Side-chain swaps in a minibinder against a bacterial PIN domain protein

The starting design was a 69-residue minibinder of four helices, modelled against a bacterial PIN domain protein that is predicted to bind nucleic acids. All structures and binding outcomes described here were computed, and none rests on an affinity measurement.

Target sequence: MGSGIVIADAGPLIGLARLQKLTLFKDLFGEVLITHIVHGELFPATDHNDQPQIVEALNEGWLKIVDVDVGEWKPFSAGVDAGEGSAIFLACELASALLIIDDRSGRSEAKAHKLKFMGTAAVVGLAKLKGLIPLAAPVLYDLQASGYRLSNTVIETVLADVGE

Starting binder: MSKEYKEALKRFAKYAGMSYEELLELVRKRKKDPEYRKEVLESIEEFRKKYPKYYKKNEKYYKKLEKLR

Modelled complex:
Amino acid sequence: MGSGIVIADAGPLIGLARLQKLTLFKDLFGEVLITHIVHGELFPATDHNDQPQIVEALNEGWLKIVDVDVGEWKPFSAGVDAGEGSAIFLACELASALLIIDDRSGRSEAKAHKLKFMGTAAVVGLAKLKGLIPLAAPVLYDLQASGYRLSNTVIETVLADVGE
Amino acid sequence: MSKEYKEALKRFAKYAGMSYEELLELVRKRKKDPEYRKEVLESIEEFRKKYPKYYKKNEKYYKKLEKLR
Repeated sequence: MGSGIVIADAGPLIGLARLQKLTLFKDLFGEVLITHIVHGELFPATDHNDQPQIVEALNEGWLKIVDVDVGEWKPFSAGVDAGEGSAIFLACELASALLIIDDRSGRSEAKAHKLKFMGTAAVVGLAKLKGLIPLAAPVLYDLQASGYRLSNTVIETVLADVGE
Repeated sequence: MSKEYKEALKRFAKYAGMSYEELLELVRKRKKDPEYRKEVLESIEEFRKKYPKYYKKNEKYYKKLEKLR
């Protein structure tokens, strides 16, 4: 068996796919799950430049869609959107899951459910530590420059943690 | 596995709310790649060109990295 289960919100996937770095998820974790609700958020009616890499990940089978029925389950916070809520729900149903999620409301919700979680910047930091990328800094600043909401403070914390 | 690598993983595990052993199981052991040093040097040069302000802020660390491998 080996690794635990990794579940991703849409944002981290979109952010890395824009940089042609989506395969960092594959190389770090092997298999990544998304809910069908998160999947819907990745493919709105308007085409986006990140979609081809996400389609490839689905076709290769390392990014997998899990249908979920949240039923009457609701997050504690009204600030958690449907995609985030479904990912958190799935993490609650699967023991030992790690959730990849960036939004403050979603992270607070995950913490309230005592879930294991980390953000995209941490994923980039782990990729650097594993030697999948030679430096974390250019990837983190590219992510920020592409419009992803990633503060200088978060970037600097990760860089310090990985010895950059 | 270097001391710095292990301590970094411990910090990431703590941030994620998991044990070090759980994170280590999730992230496979680092493998050496003969082309890795070349990739590091190229990445430092690209970073310097694209983000000169941020490169200069941490210039000492990047120059040290160039010398190690």

Binder helix 1 set F12 into a mostly nonpolar patch formed by target A122, G125, L126, L129, D161 and V162, while binder R11 formed a salt bridge with target D161. Helix 2 lay against target L126 and K130, among others. Helix 3 followed the target loop at P134 and L135 and continued toward Y141 and D142, where binder Y51 made hydrogen bonds. Helix 4 touched target L135, Y141, E156 and E164. Each round applied one or two swaps to the baseline, the best binder up to that point.

Round 1 made L23→F in helix 2, where the leucine rested on target L126. Predicted binding was about the same, and the swap was not kept. The phenylalanine retained that contact and also reached target M118, but the added surface brought no evident benefit.

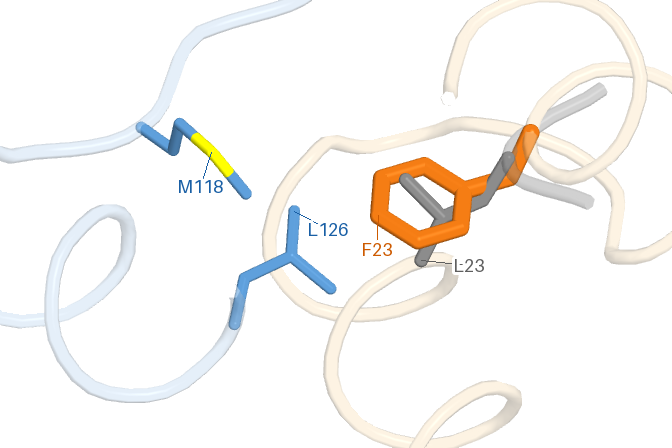
L23→F beside target M118 and L126, with the old side chain gray, the new one orange and target residues blue. Only one of the repeated predictions is pictured each time, with dashes for its possible hydrogen bonds; the text goes by what most predictions agree on, which may be fewer bonds.

Round 2 made A16→V in helix 1, where the alanine shared a backbone hydrogen bond with target F117. The variant was a better predicted binder and became the baseline. The valine lay against target M118, and the pose shifted: binder L9 replaced Y5 and A8 on target L129, while those two moved to target G163 and D161, respectively. The gain may have come from this reseating as much as from the valine's own contact.

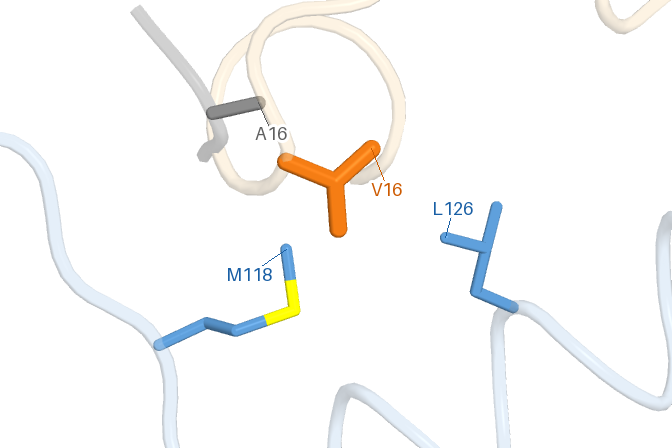
A16→V near target M118 and L126, with the old binder overlaid on the new pose.

Round 3 combined F12→P in helix 1 with L26→F in helix 2. F12 had filled the nonpolar patch, and L26 had leaned on target K130. The pair gave a poorer predicted binder and was dropped. The pose moved again, with P12 only grazing target L28 and K130 and F26 only grazing K130. Proline removes the aromatic ring and tends to break helices, which makes it the likelier cause, although the swaps were not separated.

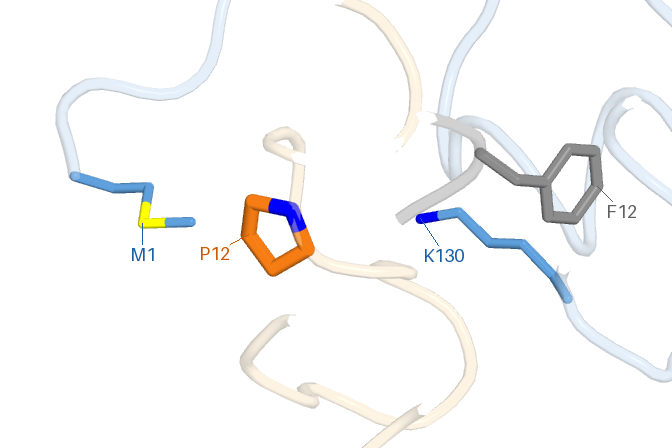
F12→P with target M1 and K130, the old binder superposed on the new pose.

In round 4, S43→V replaced a helix 3 serine that sat against target P134 and L135. The result was a poorer predicted binder, so serine stayed. Valine touched the same two residues, leaving the loss unexplained by contacts. Its branched side chain may fit badly so close to the target loop.

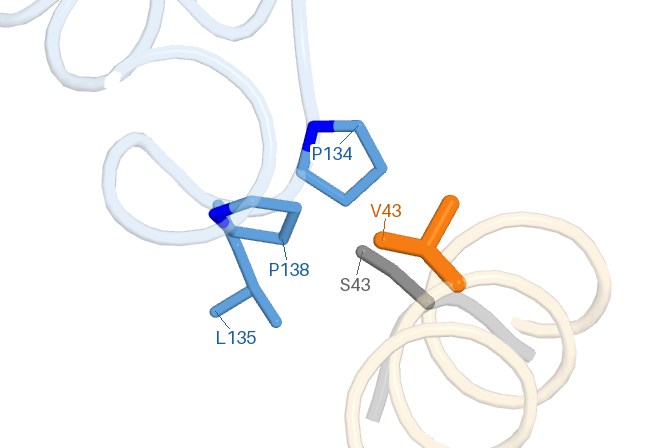
S43→V next to target P134, L135 and P138.

Round 5 tested Y15→D in helix 1, removing a ring that lay on target A122. The variant was a comparable predicted binder and was not adopted. The aspartate sat near the like charge of target D161, and binder M18 lost contact with target K130. Neither change carried a clear cost, suggesting that this pose depended little on position 15.

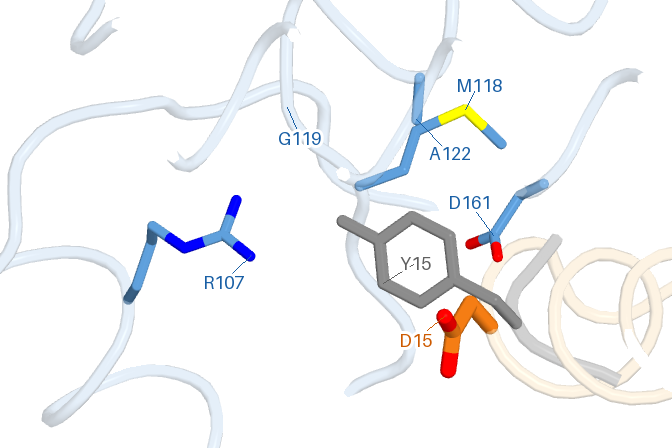
Y15→D among target R107, M118, G119, A122 and D161.

Round 6 paired Y5→A with F12→P, both in helix 1. Y5 had touched target G163, and F12 had occupied the nonpolar patch. This was a poorer predicted binder, and the baseline stood. A5 scarcely reached target D161, P12 kept only target L126 and L129, and binder Y15, V16 and M18 each lost a contact. Both proline variants had thus fared badly, consistent with a need for the ring or an intact helix, though neither isolated the proline.

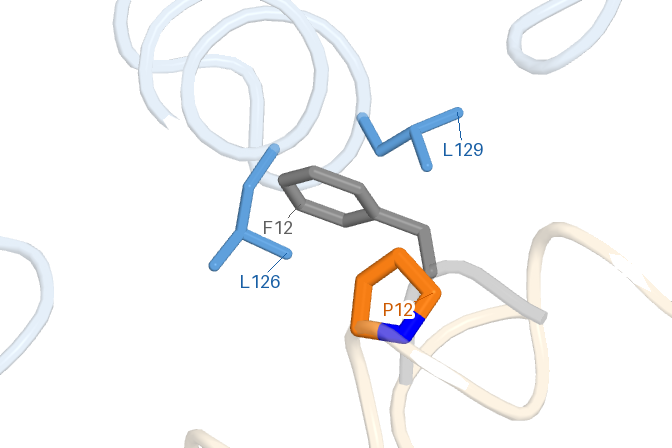
F12→P against target L126 and L129, with the old binder overlaid on the new pose.

Round 7 introduced N58→Y in helix 4, where the asparagine had only brushed target E164. The swap produced a better predicted binder and was carried forward. The tyrosine packed against target Y141 and L159 and hydrogen-bonded to Y141, while binder K57 gained packing on target E156. A large ring with a polar tip probably suited this underused site because it could cover nonpolar surface and make a hydrogen bond at once.

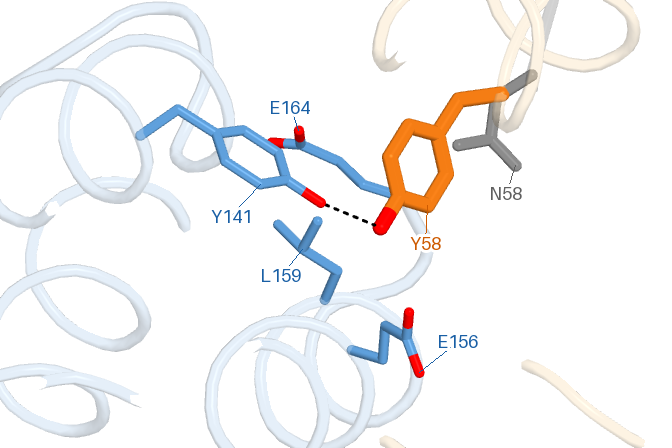
N58→Y with target Y141, E156, L159 and E164.

In round 8, K57→D reversed the charge of the neighbouring lysine, which lay along target E156 and formed a salt bridge with it. The variant was a poorer predicted binder and was set aside. The aspartate found no lasting partner, although binder Y15 and Y54 gained hydrogen bonds to the target at G119 and Q144. Trading a salt bridge for a negative charge near a glutamate probably outweighed those gains.

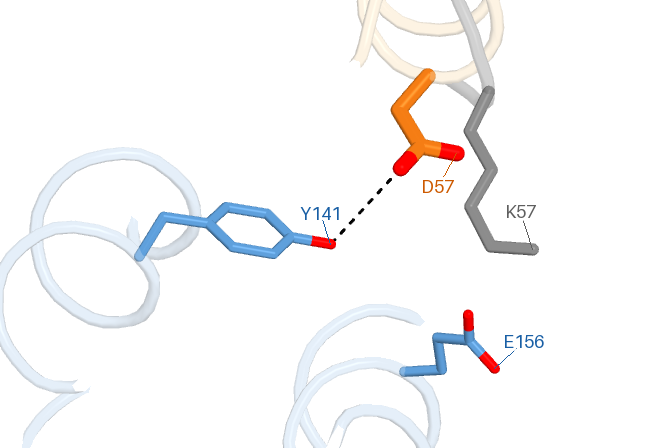
K57→D near target Y141 and E156.

Round 9 made R30→M in helix 2, where the arginine rested on target G131. It yielded a far poorer predicted binder, and arginine was retained. The complex could no longer be modelled with confidence, so no new contacts could be assigned. One possibility is that the target backbone here, where a helix ends, needs a hydrogen-bond donor that the methionine side chain lacks.

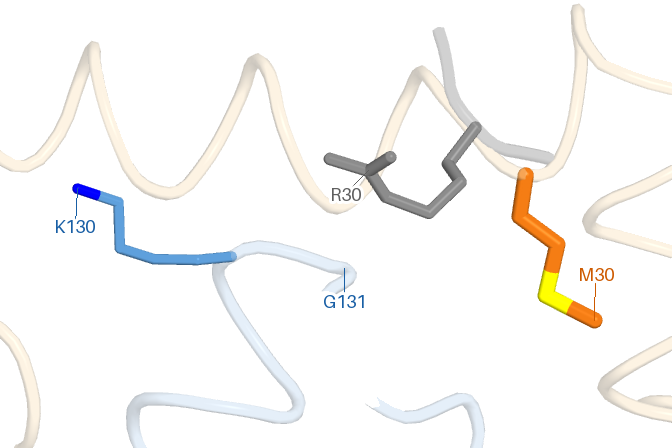
R30→M with target K130 and G131.

Round 10 tried L9→I in helix 1, at a leucine that contacted target L129. The isoleucine variant was a better predicted binder and became the baseline. I9 still touched L129, but its surroundings changed. Binder Y5, Y15 and V27 gained contacts with target D161, L98 and L129, respectively, while binder F12 lost target G125 and D161 and binder V16 lost target M118. The different branching may have adjusted how helix 1 settled, though no single contact explained the gain.

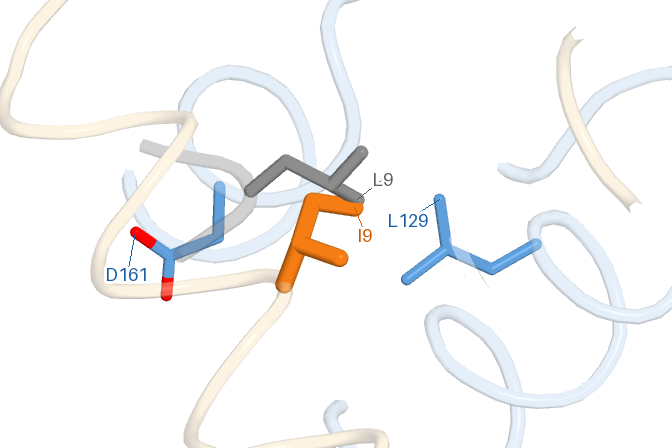
L9→I beside target L129 and D161.

Round 11 combined K14→D and V16→A in helix 1. K14 had no stable contact with the target, and V16 lay on target L126. Together they made a better predicted binder, and both were kept, returning position 16 to its original residue. D14 formed a salt bridge with target K116, A16 still touched L126, and binder R30 moved its hydrogen bonding from the backbone of target K130 to that of K128 and L129. The new charge pair is a plausible contributor, but its effect could not be separated from that of the smaller side chain at 16.

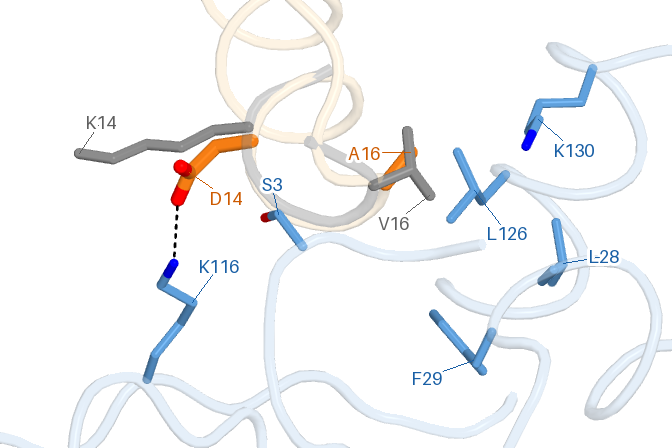
K14→D and V16→A with target residues including F29, K116, L126 and K130.

In round 12, K50→H replaced a helix 3 lysine that was salt-bridged to target D142. Predicted binding was essentially unchanged, and the lysine stayed. The histidine made no persistent target contact, and binder R30 lost its packing on target L129. The salt bridge therefore appeared dispensable, perhaps because binder Y51 also engaged D142.

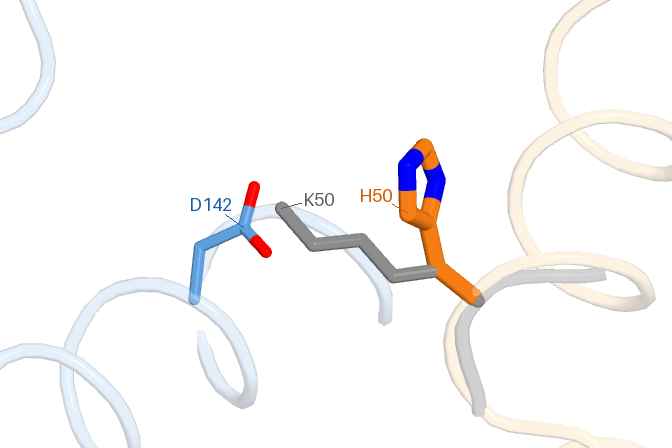
K50→H near target D142.

Round 13 joined L23→I in helix 2 to Y36→F in helix 3. L23 had touched target L129, while Y36 had lain on target P134 and hydrogen-bonded to its backbone. The double variant was a far poorer predicted binder and was discarded. I23 lost steady contact, and F36 met target G131, I133 and P134 without the hydrogen bond. Binder V27 also left target L129, and binder R30 lost both bonds to the target backbone. A general loosening around this stretch probably explained the drop, but neither swap could be singled out.

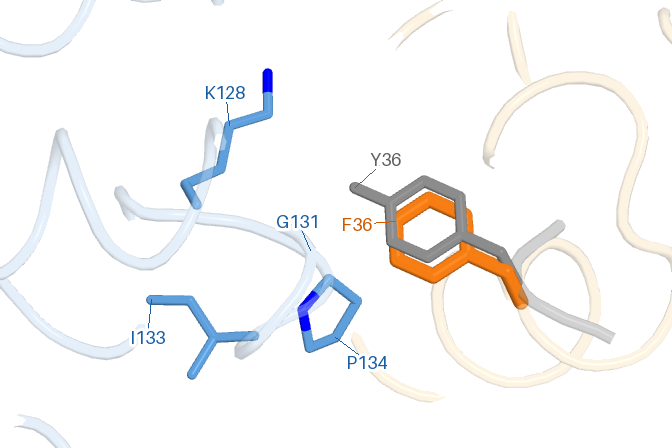
Y36→F with target K128, G131, I133 and P134.

Round 14 made V27→L in helix 2, where the valine contacted target L129. The variant was neither a better nor a poorer predicted binder, so valine remained. Leucine touched the same residue, while binder R30 ceased to pack on it. Either aliphatic side chain seemed adequate here.

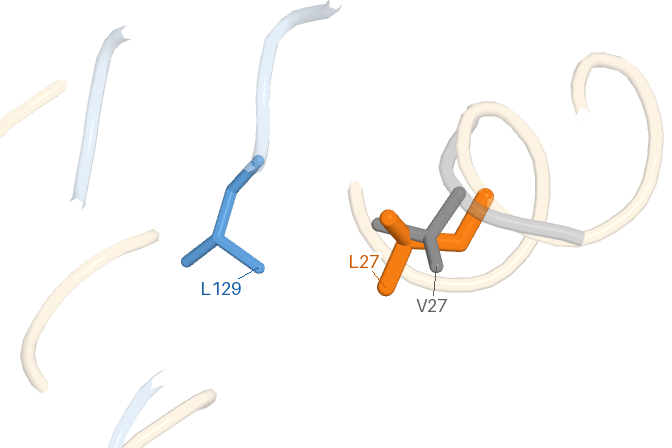
V27→L against target L129.

Round 15 tested A8→L in helix 1, where the alanine sat against target D161. A far poorer predicted binder resulted, and the swap was rejected. The leucine reached both D161 and V162 of the target, but binder Y5 lost its contacts with D161, V162 and G163. The larger side chain probably crowded a place where the helix needed to approach closely.

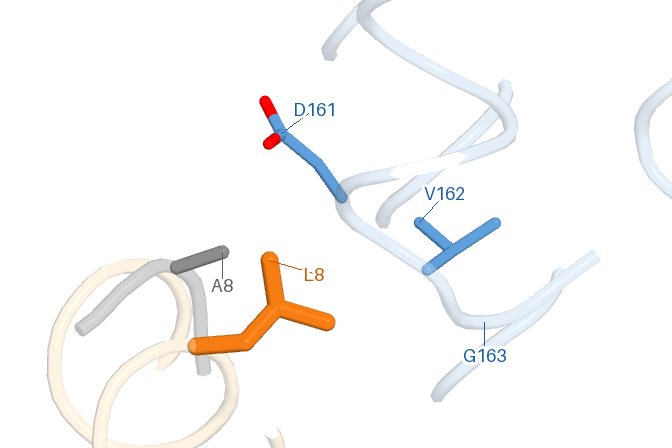
A8→L next to target D161, V162 and G163.

In round 16, R30→Q replaced the helix 2 arginine, which by then packed against target L129 and G131 and hydrogen-bonded to the backbone of K128 and L129. The variant was a similar predicted binder, and the baseline was unchanged. Glutamine bonded to the backbone of target L129 and K130, while binder Y36 lost its bond to target P134. Set beside the methionine result, obtained on an earlier baseline, this suggested that hydrogen bonding mattered more than charge at position 30.

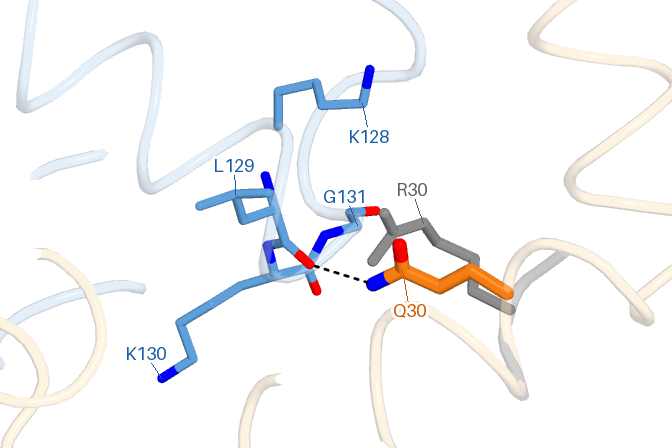
R30→Q with target K128, L129, K130 and G131.

The best design overall came from round 11 and differed from the start by L9→I, K14→D and N58→Y. It was a far better predicted binder than the starting design, and its interface was modelled with confidence.

Final binder: MSKEYKEAIKRFADYAGMSYEELLELVRKRKKDPEYRKEVLESIEEFRKKYPKYYKKYEKYYKKLEKLR

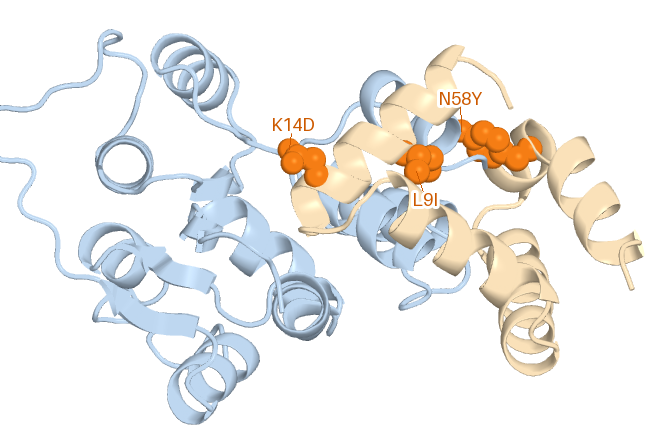
The final complex, with the target pale blue, the binder pale orange and the side chains that differ from the start as orange spheres.

Taken together, the predictions favored a binder that covered two largely nonpolar areas of the target and held the loop between them. At the first, around target L126, L129 and V162, they favored aromatic F12, aliphatic side chains at binder positions 9 and 27, with isoleucine preferred at 9, and a small residue at 8. At the second, around target Y141, binder F47, Y51, Y54 and Y58 formed an aromatic cluster, though only position 58 was tested. Between them, target K128 to L135 was best met by a hydrogen-bond donor at binder position 30 and serine at 43, with binder L23 and Y36 left in place.

The favored charges were lysine at binder position 57 facing target E156 and, less certainly, aspartate at 14 facing target K116, whereas binder positions 15 and 50 tolerated the swaps tried. The predictions argued against bulk at binder position 8, methionine at 30, valine at 43 and an acid at 57. On the evidence of paired swaps, they also disfavored proline at 12 and the combination of I23 with F36.